The target is the mRNA interferase of Curtobacterium sp. Leaf261.

Target sequence: MVIRRGDVHWARLTQTDGLVKRRPVLVVQADRFNRSRIGSVLVVPLTSNTAAGEYPGNVFVPSSVSGLARDSVVTTPEVRSLQRHEVDERIAELPLSLVRDVDRGLRLVLGL

Starting nanobody binder, numbered sequentially: EVQLVESGGGLVQAGGSLRLSCVASGIDISSNQLAWYRQPPGNERDWVATITRDYSFYADSVKGRFTVSRDNAKNTLYLQMNSLEPEDTATYYCWDNENGIWGQGTLVTVSS

All structures and binding changes here are computed predictions, not measurements.

## Trial 1: T52M

Problem: Is the binder's T52M variant predicted to retain less affinity than the starting design, our first reference?

Solution: Yes, it retains less. Thr52, in binder loop CDR2, only grazes target Phe60. With the longer methionine, the binder cannot be placed reliably, so the cause is unclear.

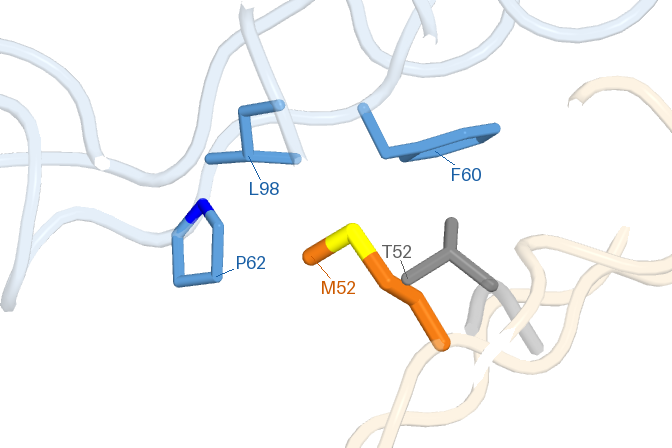
T52M is shown with the old side chain gray, the new one orange, and target Phe60, Pro62 and Leu98 blue. Only one of the repeated predictions is pictured each time, with dashes for its possible hydrogen bonds; a bond that most other predictions lack is treated as absent in the text.

## Trial 2: D54V and Y55I

Problem: With D54V and Y55I, would you expect a stronger or weaker binder?

Solution: Weaker, by prediction. In CDR2, Asp54 hydrogen-bonds to target Ser97, and Tyr55 rests against target Pro62, Val65 and Leu98. The variant's placement is uncertain, but valine's side chain cannot hydrogen-bond, and isoleucine may cover that hydrophobic patch less well.

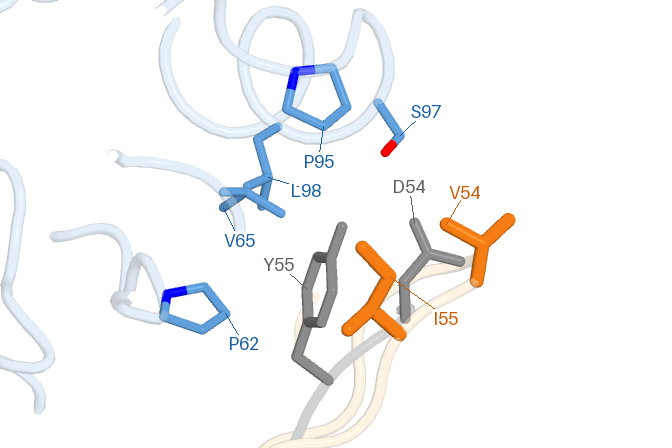
D54V and Y55I appear with target Pro62, Val65, Ser97 and Leu98.

## Trial 3: N32A and Q33L

Problem: In your opinion, do N32A and Q33L push predicted affinity up or down?

Solution: Down. In CDR1, Asn32 has no steady contact, while Gln33 hydrogen-bonds to the target backbone at Asn58 and Phe60. No dependable complex emerges, possibly because leucine lacks the amide for those bonds.

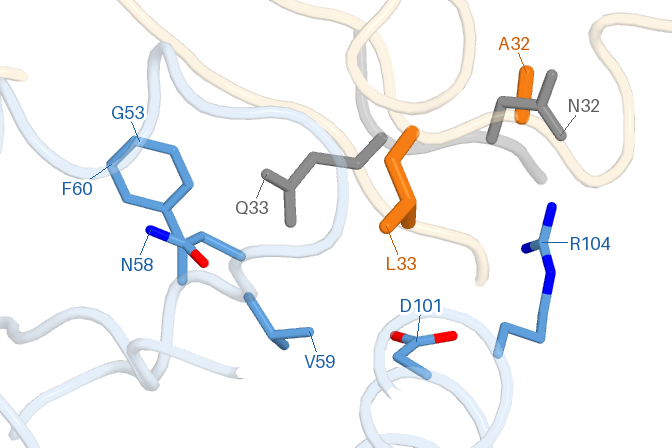
N32A and Q33L appear with target Asn58, Phe60, Asp101 and Arg104.

## Trial 4: D54F and E98A

Problem: Is D54F with E98A a gain, a loss or neutral for predicted binding?

Solution: A loss. The pair removes the binder carboxylates that hydrogen-bond to target Ser97 and, from Glu98 in CDR3, form a salt bridge with target Arg104. Either could matter, and the new contacts are unresolved.

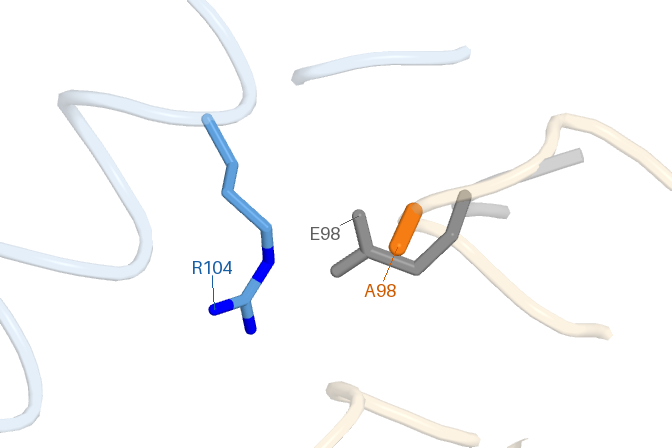
E98A appears with target Arg104.

## Trial 5: Q33R and G100A

Problem: How do Q33R and G100A change modelled binding?

Solution: They erode it. Arginine may be too long to reproduce binder Gln33's bonds to the target backbone. Gly100 in CDR3 has no steady contact, though alanine could restrict the loop. The variant has no trustworthy bound structure.

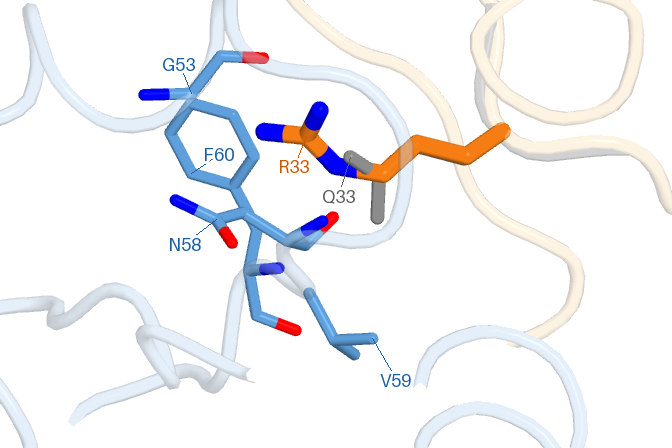
Q33R is laid onto the reference's pose beside target Asn58, Val59 and Phe60.

## Trial 6: Q33F and Y55D

Problem: Would Q33F with Y55D be predicted to bind more weakly than the reference, or more strongly?

Solution: More weakly. Phenylalanine cannot supply binder Gln33's hydrogen bonds, and aspartate puts a charge where binder Tyr55 meets a hydrophobic patch. Both are plausible costs, though the new arrangement is uncertain.

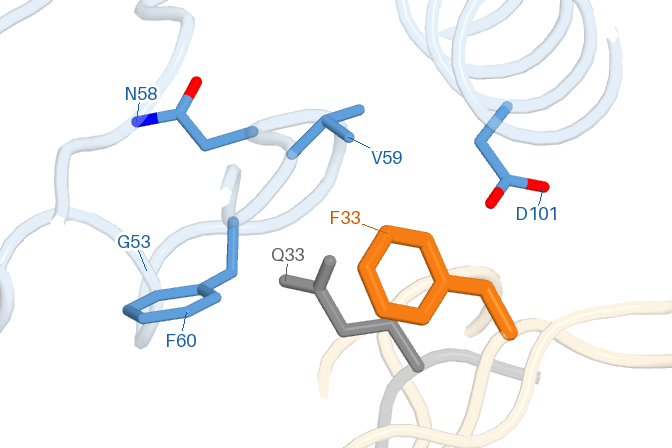
Q33F appears with target Asn58, Phe60 and Asp101.

## Trial 7: Q33K

Problem: Does Q33K retain less predicted affinity than the reference?

Solution: Yes, it retains less, and no clear binding mode emerges. This mutation isolates binder Gln33. Its amide can both donate and accept hydrogen bonds, which probably suits the target backbone at Asn58 and Phe60. Lysine, arginine, leucine and phenylalanine side chains all lack that ability.

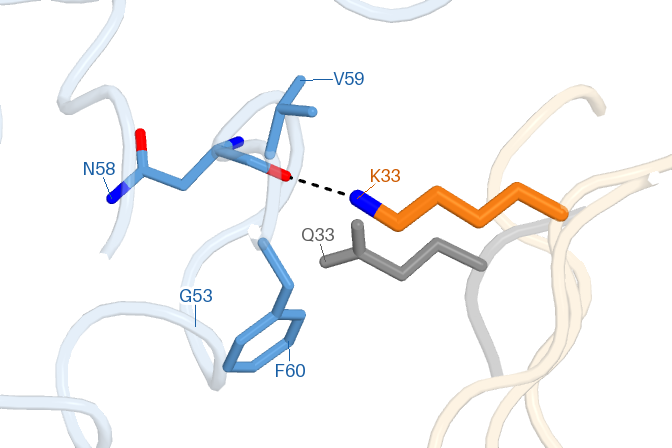
Q33K appears with target Gly53, Asn58, Val59 and Phe60.

## Trial 8: R53H and E98W

Problem: If R53H and E98W were made, would you expect a stronger or weaker binder?

Solution: Stronger, by prediction. In CDR2, Arg53 forms a salt bridge with target Asp101 but sits near the like charge of target Arg104; His53 has no steady contact. Binder Trp98 trades glutamate's salt bridge for packing against target Gly57, Asp101, Arg104 and Gly105. Binder Asn32 also gains a hydrogen bond to target Arg104, and binder Trp95 meets target Glu54.

Broader packing and less repulsion may outweigh the lost salt bridges. Both mutations enter the reference.

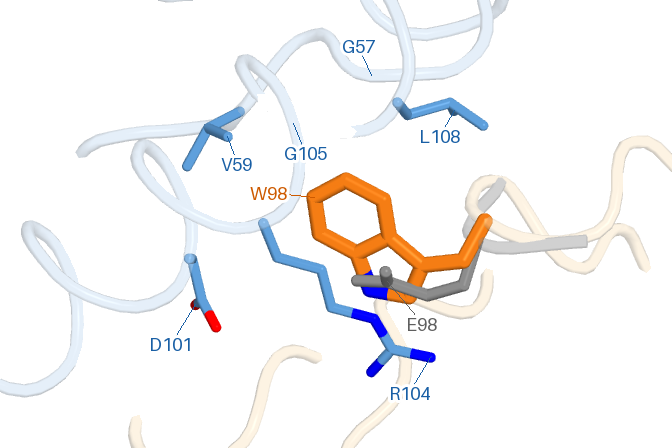
E98W appears with target Gly57, Asp101, Arg104 and Gly105.

## Trial 9: S56T

Problem: Do you think S56T pushes predicted affinity up or down?

Solution: Up, by a large margin. Neither serine nor threonine at this CDR2 position touches the target steadily, and binder Tyr55 loses contact with target Val65, so the contacts do not explain the result. S56T joins the reference.

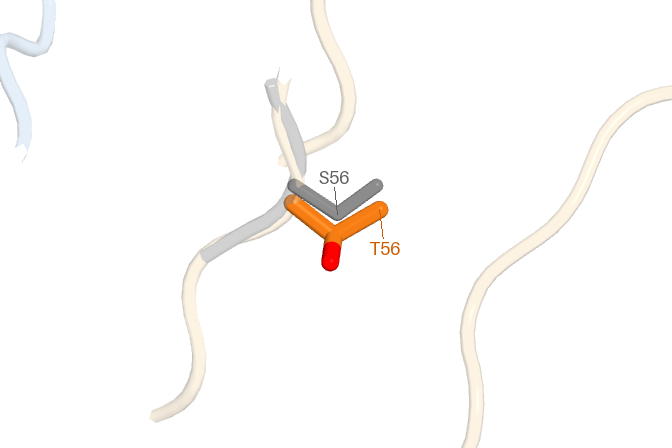
S56T appears with no target residue near enough to draw.

## Trial 10: S31D

Problem: Would you label S31D a gain, a loss or neutral for computed binding?

Solution: A loss. Ser31 in CDR1 only brushes target Arg104, whereas Asp31 hydrogen-bonds to it through the binder's backbone. That apparently useful contact leaves the decline unexplained.

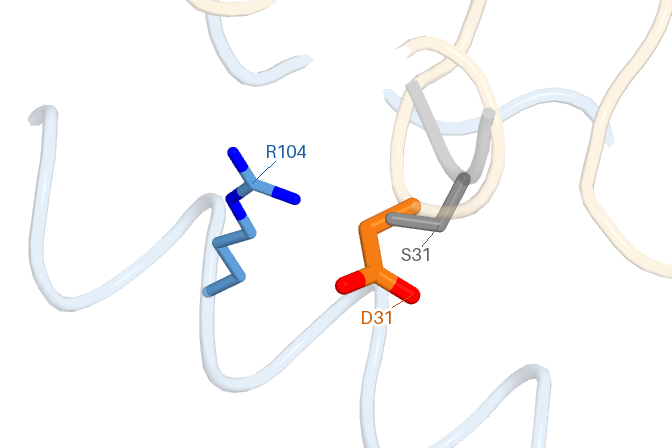
S31D appears with target Arg104.

## Trial 11: F57Y and N97L

Problem: Briefly, what do F57Y and N97L do to predicted binding?

Solution: They erode it severely. Phe57 in CDR2 lies against target Phe60, Val61, Pro62 and Asp71. Asn97 in CDR3 hydrogen-bonds to the target backbone at Gly53, Tyr55, Gly57 and Asn58. The variant cannot be placed reliably; losing the amide is a likely cost, and tyrosine's hydroxyl may add another.

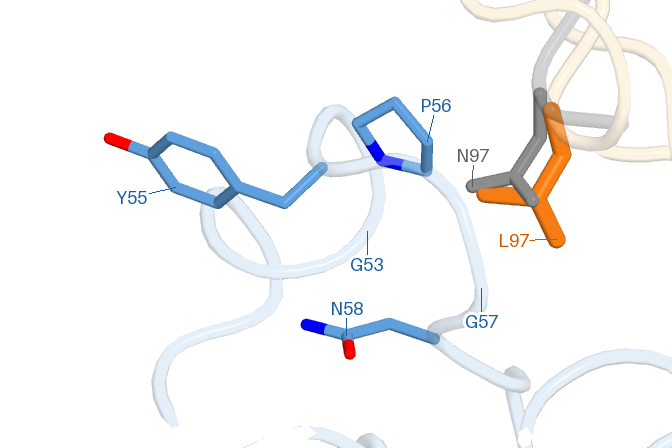
N97L appears with target Gly53 and Tyr55 through Asn58.

## Trial 12: F57I and W95F

Problem: Should we expect F57I with W95F to bind more weakly than the reference, or more strongly?

Solution: Far more weakly, the prediction says. Trp95 in CDR3 presses against target Glu54 and Pro56, while binder Phe57 covers the patch around target Phe60. Smaller side chains may leave gaps at both sites, although the new contacts are unresolved.

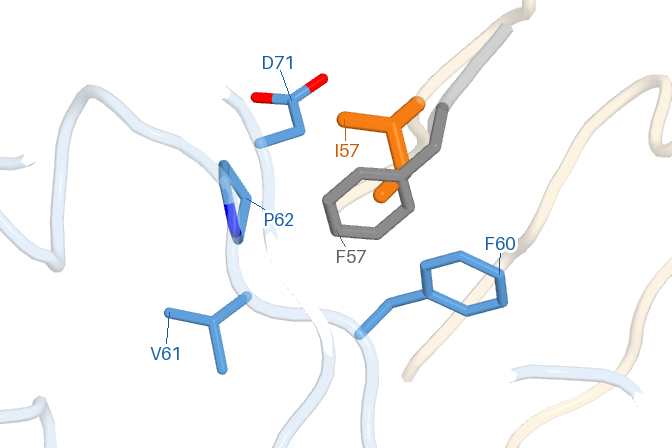
F57I appears with target Phe60, Val61, Pro62 and Asp71.

## Trial 13: D54E

Problem: Does D54E retain less computed affinity than the reference?

Solution: No, about the same. Binder Glu54 keeps both aspartate's charge and its hydrogen bond to target Ser97, so the extra length seems tolerated. The reference keeps Asp54.

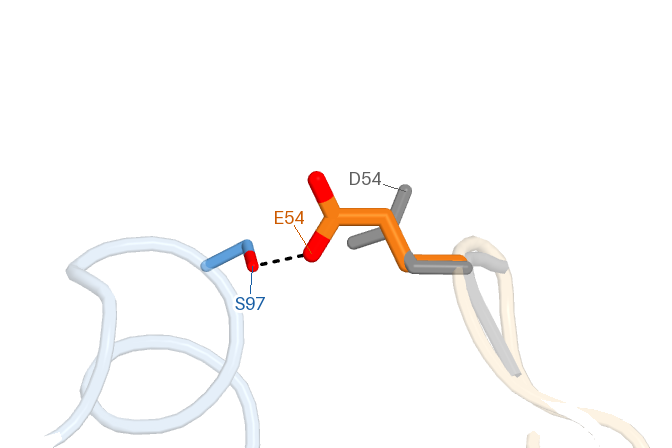
D54E appears with target Ser97.

## Trial 14: T50W and N97L

Problem: Would you predict a stronger or weaker binder from T50W and N97L?

Solution: Much weaker, as modelled, with no convincing complex. Thr50 in CDR2 already touches target Phe60, so tryptophan may crowd it. Leucine again removes the binder amide that bonds to the target loop. Neither mutation is tested alone.

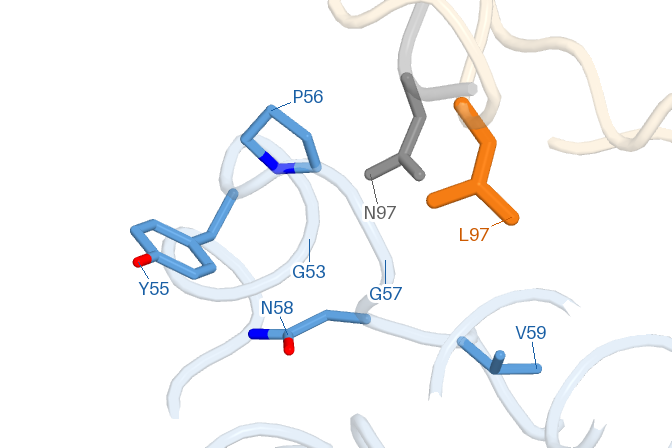
N97L appears with target Gly53 and Tyr55 through Val59.

## Trial 15: W98E

Problem: In your view, does W98E move predicted affinity up or down?

Solution: Sharply down. Restoring glutamate removes the binder ring that lies against target Asp101 and Arg104, and leaves the placement uncertain. This isolates Trp98 and suggests that broad packing serves this helix better than a possible salt bridge.

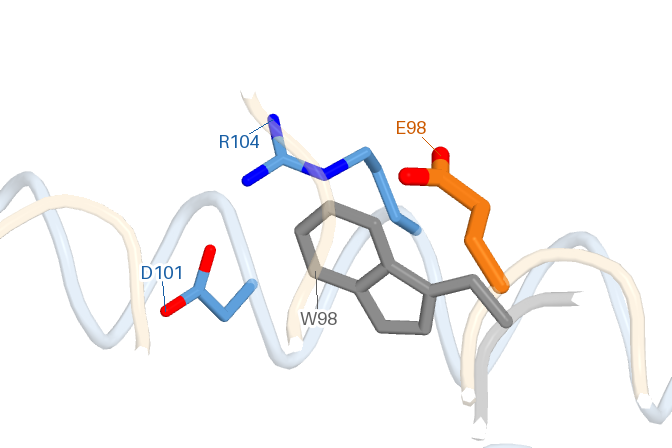
W98E appears with target Asp101 and Arg104.

## Trial 16: S31T and T52I

Problem: Is S31T with T52I a gain, a loss or neutral for modelled binding?

Solution: A gain. Binder Thr31 bonds through its backbone to target Arg104, which serine only grazes. Binder Ile52 nestles against target Leu98 and Asp101, where threonine has no steady contact. Binder His53 now touches target Ser97 and Asp101, hydrogen-bonding to the latter, while binder Asp54 loses its bond to Ser97.

Compact, branched isoleucine may fit where the longer methionine does not, but the credit cannot be divided. Both mutations enter the reference.

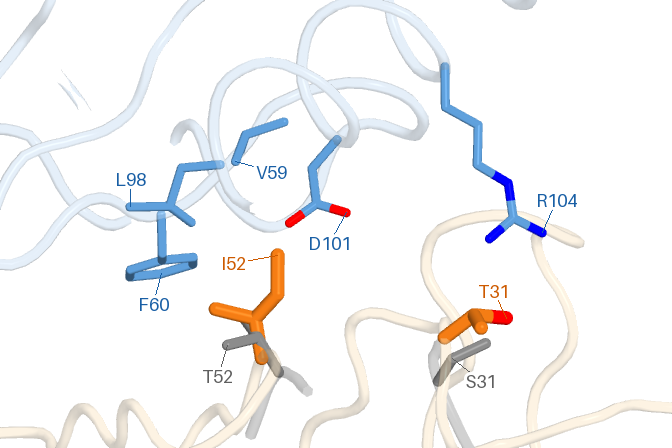
S31T and T52I appear with target Phe60, Leu98, Asp101 and Arg104.

## Trial 17: W95K and N97Y

Problem: In short, how do W95K and N97Y alter predicted binding?

Solution: They erode it greatly. Binder Lys95 loses tryptophan's packing against target Glu54 and Pro56. Binder Tyr97 merely skims target Gly53 and Glu54, giving up asparagine's bonds to the backbone. Binder Asn32 and Gln33 also lose their hydrogen bonds, suggesting that the disruption spreads to CDR1.

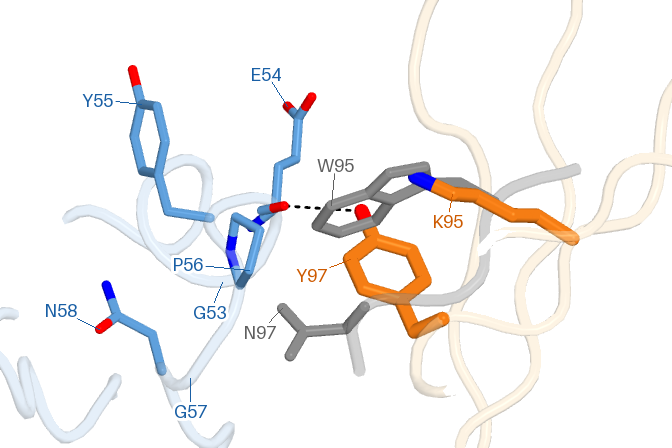
W95K and N97Y appear with target Gly53 through Asn58.

## Trial 18: I52T and W98E

Problem: Would I52T with W98E be expected to bind more weakly than the reference, or more strongly?

Solution: Far more weakly, by prediction. These reversions remove binder Ile52, which meets target Leu98 and Asp101, and binder Trp98, which spans target Gly57, Asp101, Arg104 and Gly105. No reliable complex results. Given trial 15, losing tryptophan could be enough.

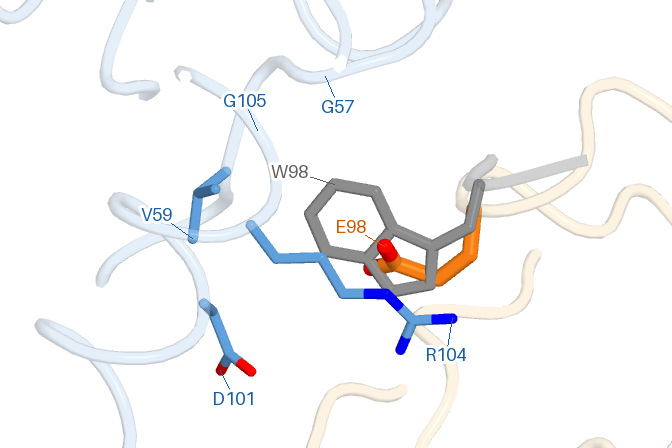
W98E is laid onto the reference's pose beside target Gly57, Asp101, Arg104 and Gly105.

## Trial 19: T31Y and Y55F

Problem: Does T31Y with Y55F retain less predicted affinity than the reference?

Solution: Yes, it retains less. Binder Tyr31 loses the backbone hydrogen bond and only brushes target Arg104, while binder Phe55 keeps tyrosine's contacts with target Pro62, Val65 and Leu98. Position 31 seems the likelier cause, though it is not isolated.

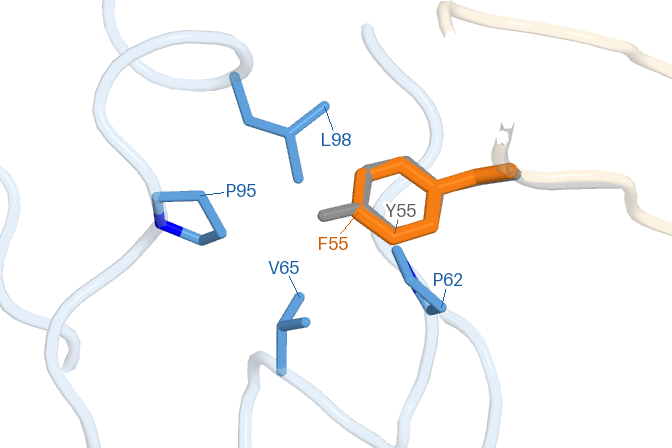
Y55F appears with target Pro62, Val65, Pro95 and Leu98.

## What the predictions favor

The best design comes from trial 16 and carries S31T, T52I, R53H, S56T and E98W. It is predicted to bind far better than the start, with a confidently modelled interface.

Final sequence: EVQLVESGGGLVQAGGSLRLSCVASGIDISTNQLAWYRQPPGNERDWVATIIHDYTFYADSVKGRFTVSRDNAKNTLYLQMNSLEPEDTATYYCWDNWNGIWGQGTLVTVSS

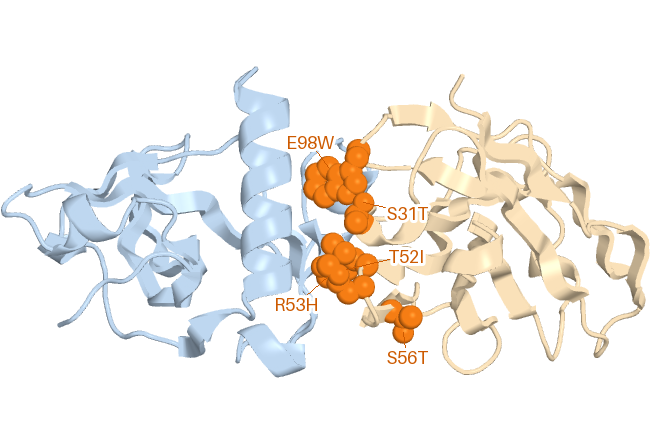
The final complex shows the target in pale blue and the binder in pale orange, with mutated side chains as orange spheres.

Along the target backbone from Gly53 to Phe60, the predictions favor binder amides, Gln33 and Asn97, with Trp95 covering target Glu54 and Pro56. Around target Phe60 and Pro62, they favor keeping the binder's aromatic Tyr55 and Phe57 and its small Thr50. Framework Tyr37 and Trp47 add packing but are untested.

At the target helix bearing Leu98, Asp101 and Arg104, they favor the binder's broad Trp98, together with compact, hydrophobic Ile52 and hydrogen bonds from His53, Asn32 and the Thr31 backbone. Binder Thr56 is strongly favored for unclear reasons, and position 54 accepts either acidic residue where tested.

On the binder, the predictions disfavor replacing Gln33, or placing aspartate at 31, methionine at 52 or glutamate at 98. Paired mutations also argue against shrinking the rings at 57 and 95 or giving up the amide at 97.